Scientist: An aspartate, with another right beside it, marks the helical site on our target, translation initiation factor IF-3 from Lactobacillales. The binder is a nanobody, numbered sequentially along its chain.

The target is: MFSRKNNEGVKTIAKKDLFINNEIRVREVRLIGLDGEQLGIKPLAQAQAIADDANVDLVLIQPQATPPVARIMDYGKFKFEYQKKQKNNVRSKALLPLKKSV

The starting nanobody is: EVQLVESGGGVVQPGGSLRLSCAASGFTISTYSLYWYRQAAGIERELIARILRDGRIRYVDSVKGRFTISRDNSENTMYLQMNSLRAEDTGLYYCAAFLRSPSGKGRDLYWGQGTLVTVSS

Colleague: Every structure and outcome here is computed, and none is confirmed by experiment. Each candidate is built on the best design so far, the incumbent, and compared with it.

Scientist: Would Phe98 to Thr, in the nanobody's CDR3, count as affinity-maturing?

Colleague: No, predicted affinity erodes sharply. Phe98 lies against the target's Ala49, Ile50 and Asp53, and with threonine no reliable binding pose emerges. A small polar side chain probably cannot cover that partly hydrophobic patch.

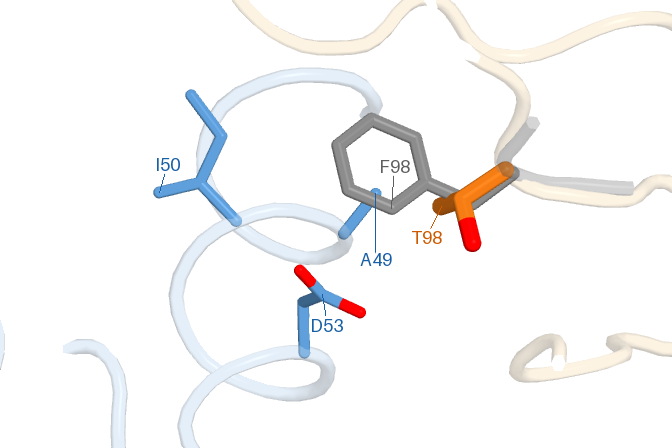
Phe98 to Thr, with the old side chain gray, the new one orange, and target Ala49, Ile50 and Asp53 blue. The close-ups each come from a single predicted structure, whose polar contacts are dashed; the discussion ignores those that don't recur across predictions.

Scientist: What happens to binding with Arg56 to Gln in CDR2 plus Pro102 to Gly in CDR3?

Colleague: It is predicted to go up, making this the incumbent. Arg56 hydrogen-bonds to target Asn55, which glutamine only grazes, and neither residue at 102 keeps a steady contact. The contacts don't explain the gain, and either replacement could be responsible.

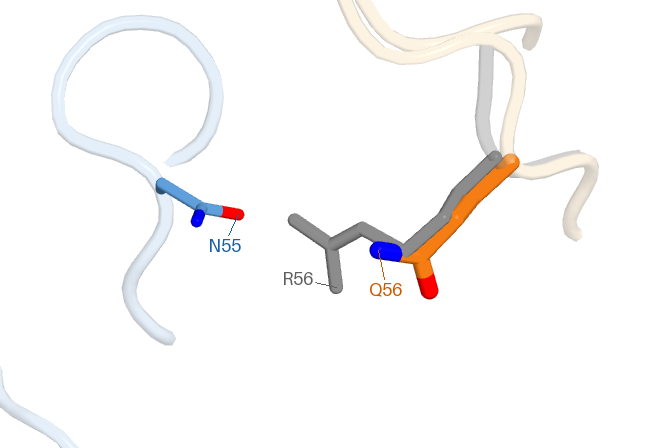
Arg56 to Gln, with target Asn55.

Scientist: What's Arg107 to Lys, in CDR3, likely to do?

Colleague: Enhance predicted binding, so it is carried forward. Both residues rest against target Asp53 and form a salt bridge with it. Lysine's smaller charged tip may fit better, though the contacts show no difference.

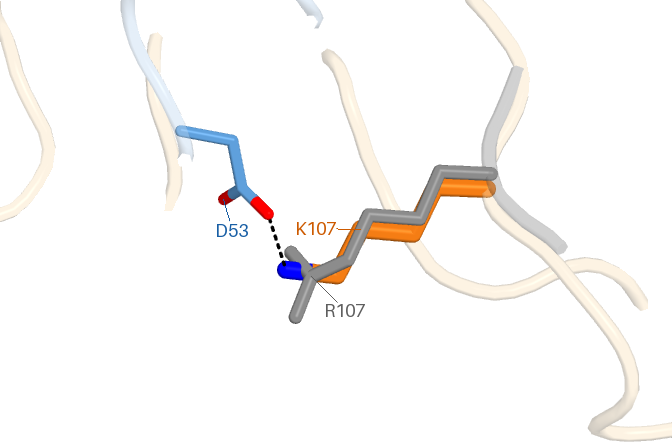
Arg107 to Lys, with target Asp53.

Scientist: Is Leu52 to Val, in CDR2, predicted to strengthen or weaken binding?

Colleague: It is predicted to weaken it, so leucine stays. Both side chains touch target Asp52, but the shorter valine may fill the space less snugly.

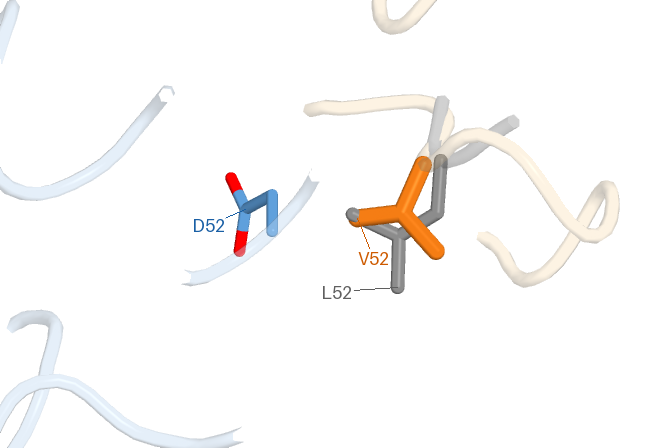
Leu52 to Val, with target Asp52.

Scientist: Would you expect Tyr32 to Asn, in CDR1, to loosen the hold?

Colleague: No, the modelled hold tightens, and this candidate becomes the incumbent. Neither residue steadily touches the target, so the effect is probably indirect. Elsewhere, the nanobody's Asp108 gains a hydrogen bond to target Gln46, while its Arg53 stops packing against target Asp53.

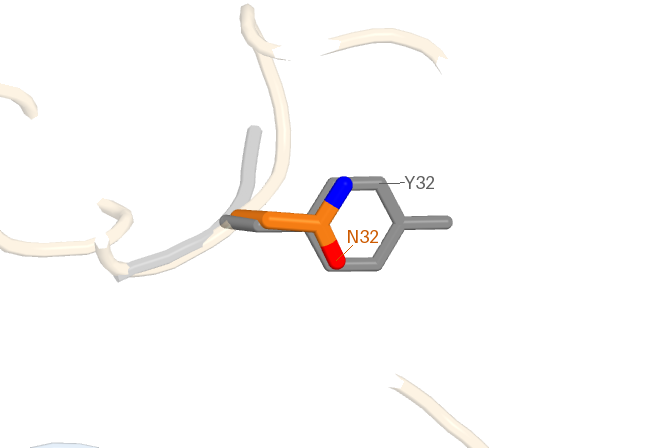
Tyr32 to Asn, with no target residue close enough to draw.

Scientist: Would Arg50 to Gly in CDR2, with Leu109 to Thr in CDR3, mature affinity?

Colleague: No, computed affinity falls steeply. In the incumbent, Arg50 forms a salt bridge with target Asp52, and Leu109 covers target Ala45 and Ala49. The candidate cannot be placed with confidence. Losing the charge, the hydrophobic cover or both could account for that.

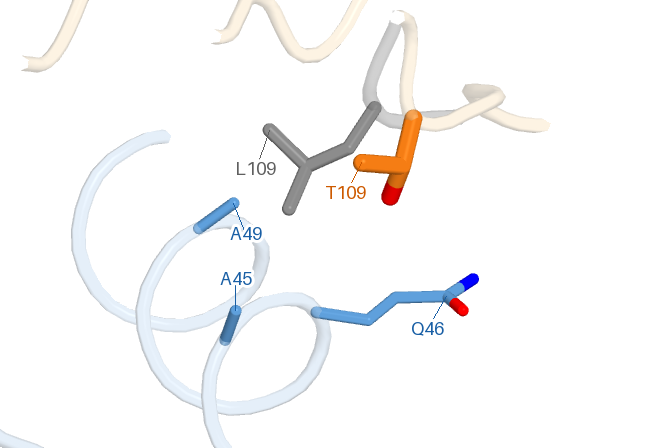
Leu109 to Thr, laid onto the incumbent's pose, with target Ala45, Gln46 and Ala49.

Scientist: What happens to binding on returning Gln56 to Arg?

Colleague: It is predicted to stay put, and the incumbent keeps glutamine. Arginine restores the hydrogen bond to target Asn55, while the nanobody's Glu44 loses its salt bridge with target Arg27. The tie hints that Gly102 supplies the earlier gain, although the surrounding sequence now differs.

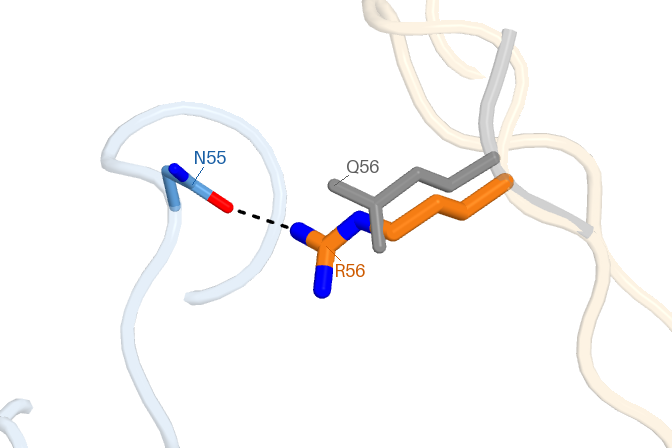
Gln56 to Arg, with target Asn55.

Scientist: What are Ile57 to Thr, in CDR2, and Lys107 to Arg likely to do together?

Colleague: Greatly diminish predicted binding. Position 57 has no steady contact either way, and Arg107 keeps the salt bridge with target Asp53, but the nanobody's Asp108 loses its hydrogen bond to target Gln46. This fits the earlier preference for lysine, though Thr57 may also contribute.

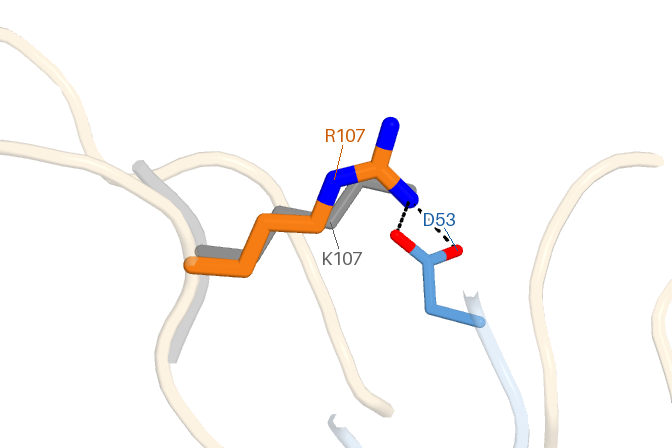
Lys107 to Arg, with target Asp53.

Scientist: Is Tyr35 to Arg, in CDR1, predicted to strengthen or weaken binding?

Colleague: The prediction is much weaker binding. Tyrosine lies against target Ala49 and Asp52 and hydrogen-bonds to the aspartate. Arginine still touches that alanine and forms a salt bridge with the aspartate, but no longer packs against it. Charge pairing apparently cannot replace the ring's fit.

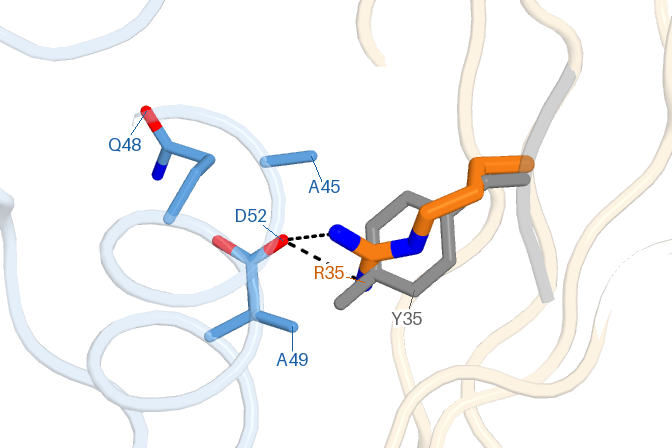
Tyr35 to Arg, with target Ala45, Gln48, Ala49 and Asp52.

Scientist: Would you expect Ser101 to Asp, in CDR3, to loosen the hold?

Colleague: No, the modelled hold is about the same, and serine stays. Neither residue makes a lasting target contact, which may be why the added negative charge is tolerated.

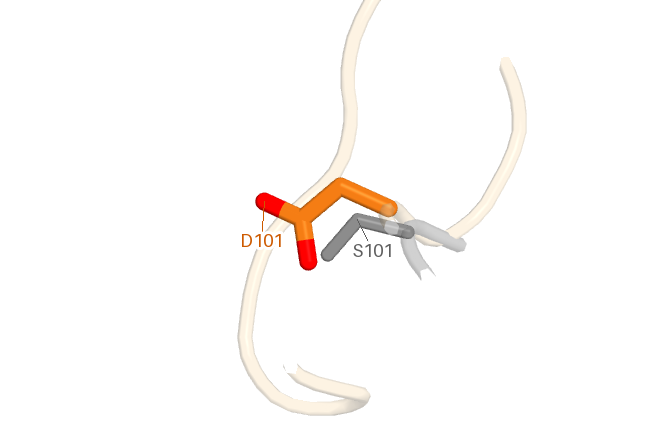
Ser101 to Asp, with no target residue close enough to draw.

Scientist: Would Asp54 to Tyr in CDR2, with Lys107 to Met, be affinity-maturing?

Colleague: No, the pair erodes predicted affinity. Asp54 only brushes target Asn55, whereas tyrosine rests against it and hydrogen-bonds to the backbone of target Asp53. Methionine, however, gives up lysine's salt bridge and merely skims target Gln46 and Asp53. That loss may outweigh the new contacts, but neither replacement appears alone.

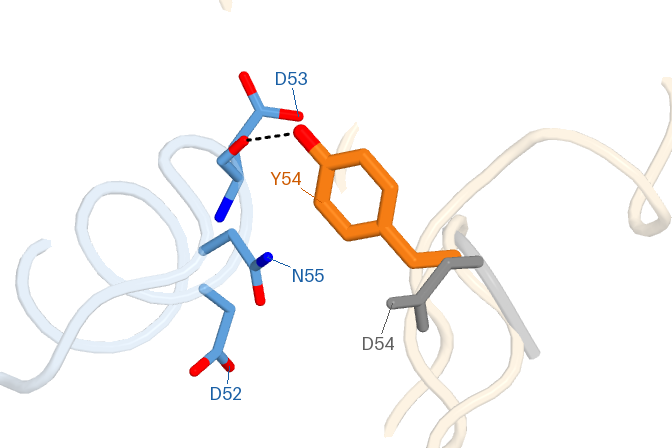
Asp54 to Tyr, with target Asp52, Asp53 and Asn55.

Scientist: What happens to binding with Arg50 to Pro plus Leu109 to Tyr?

Colleague: It is predicted to drop a long way, with no dependable pose. Proline cannot reproduce the salt bridge to target Asp52 and may distort the backbone, while tyrosine may be too bulky for leucine's place over target Ala45 and Ala49. Their effects cannot be separated here.

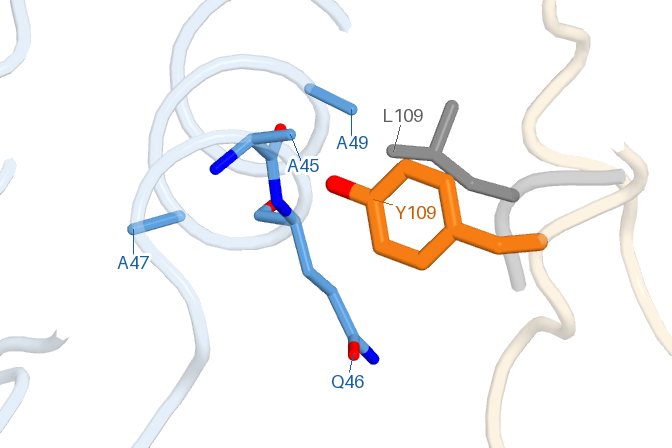
Leu109 to Tyr, laid onto the incumbent's pose, with target Ala45, Gln46, Ala47 and Ala49.

Scientist: What's Arg50 to Ser likely to do by itself?

Colleague: Diminish predicted binding severely, leaving no convincing complex. Serine is short and neutral, so it presumably supplies neither arginine's packing nor its charge at target Asp52. Losing this arginine could therefore be enough to explain both paired candidates that lack it.

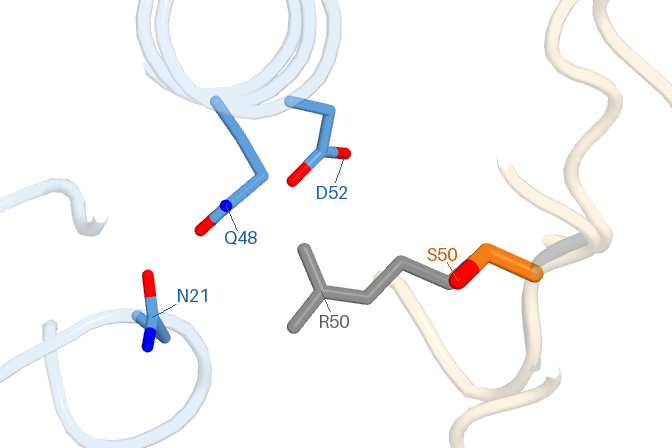
Arg50 to Ser, laid onto the incumbent's pose, with target Asn21, Gln48 and Asp52.

Scientist: Is Phe98 to Arg predicted to strengthen or weaken binding?

Colleague: It is predicted to weaken it greatly, and the pose becomes uncertain. Although target Asp53 is nearby, the ring also covers target Ala49 and Ile50, nonpolar neighbours that probably suit a charged group poorly.

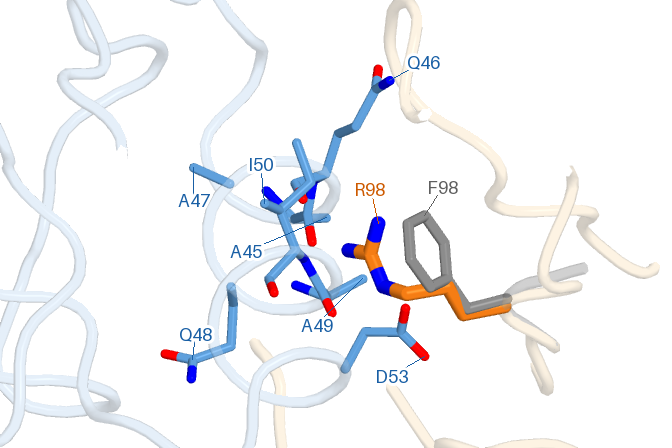
Phe98 to Arg, laid onto the incumbent's pose, with target residues including Ala49, Ile50 and Asp53.

Scientist: Would you expect Leu109 to Pro to loosen the hold?

Colleague: Yes, the modelled hold loosens drastically. Proline gives up leucine's contact with target Ala45 and Ala49 and hardly reaches target Gln46. The nanobody's Phe98 shifts from target Ile50 and Asp53 to Ala45 and Gln46, and its Asp108 loses the hydrogen bond to that glutamine. Proline seems to reshape CDR3, and a new salt bridge from that loop's Arg100 to target Asp53 does not compensate.

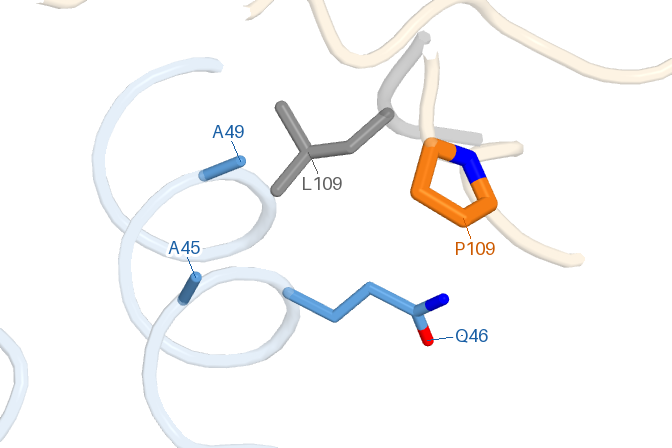
Leu109 to Pro, with target Ala45, Gln46 and Ala49.

Scientist: Would Phe98 to Val be considered affinity-maturing?

Colleague: No, expected affinity erodes badly, and no trustworthy pose remains. Valine is hydrophobic, but probably too small to span target Ala49, Ile50 and Asp53 as the ring does.

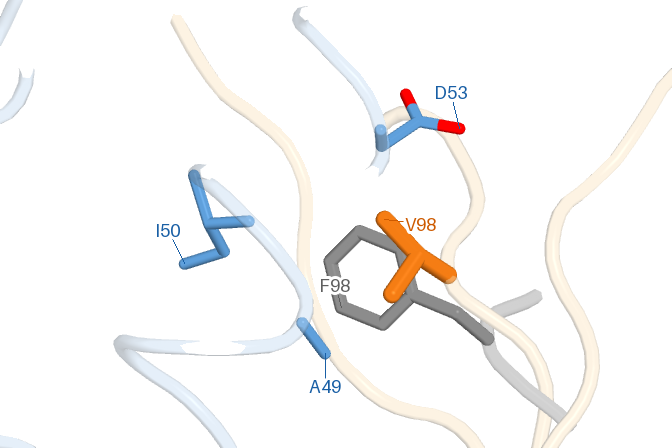
Phe98 to Val, laid onto the incumbent's pose, with target Ala49, Ile50 and Asp53.

Scientist: What happens to binding with Phe98 to Leu plus Lys107 to Arg?

Colleague: It is predicted to go far down. Leucine reaches the same target residues as phenylalanine, and Arg107 keeps the salt bridge to target Asp53, trading its packing there for a backbone hydrogen bond with target Gln46. Neighbouring contacts shift too: the nanobody's Tyr35, for example, moves its hydrogen bond from target Asp52 to the backbone of target Ala49. The flat ring may fit better, but arginine is already disfavored at 107, so both replacements could contribute.

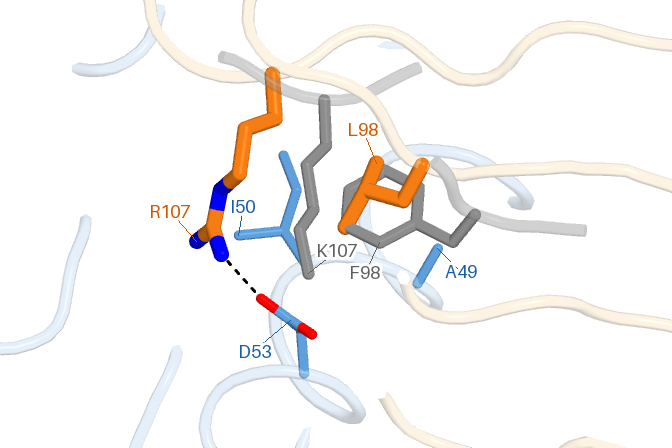
Phe98 to Leu and Lys107 to Arg, with target Ala49, Ile50 and Asp53.

Scientist: Which design ranks highest overall?

Colleague: The one carrying Tyr32 to Asn, Arg56 to Gln, Pro102 to Gly and Arg107 to Lys. Its predicted binding is far better than the starting nanobody's, with moderate confidence in the modelled interface.

Its sequence is: EVQLVESGGGVVQPGGSLRLSCAASGFTISTNSLYWYRQAAGIERELIARILRDGQIRYVDSVKGRFTISRDNSENTMYLQMNSLRAEDTGLYYCAAFLRSGSGKGKDLYWGQGTLVTVSS

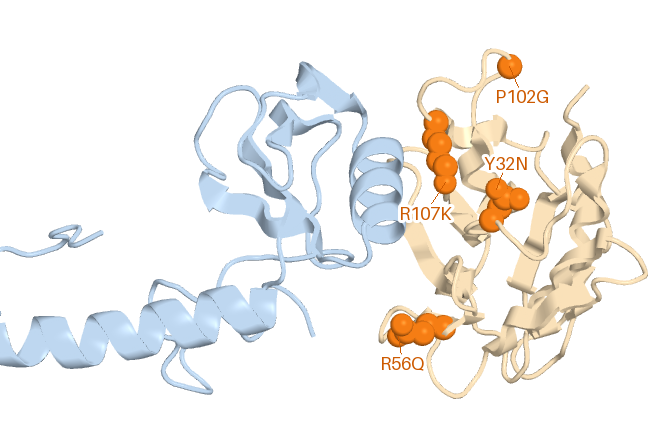
The whole final complex, with the target pale blue, the binder pale orange, and side chains that differ from the start as orange spheres.

Scientist: So what does this target want from a binder?

Colleague: The predictions favor hydrophobic cover over the target helix's Ala45, Ala49 and Ile50, from the nanobody's Phe98 and Leu109. Its framework residues Tyr37 and Trp111 also touch target Ala45, though no candidate varies them. The target's aspartates favor well-placed positive charge: binder Arg50 at target Asp52, flanked by the binder's Tyr35 ring and Leu52, and binder Lys107 at target Asp53, alongside the unvaried binder Arg53. Away from direct contact, the predictions favor the nanobody's Asn32 and possibly Gly102, while its positions 56 and 101 show some latitude.

They argue against shrinking or charging the side chain at 98, removing Arg50, shortening Leu52, putting proline at 109, or trading the ring at 35 for arginine, even when that adds a salt bridge.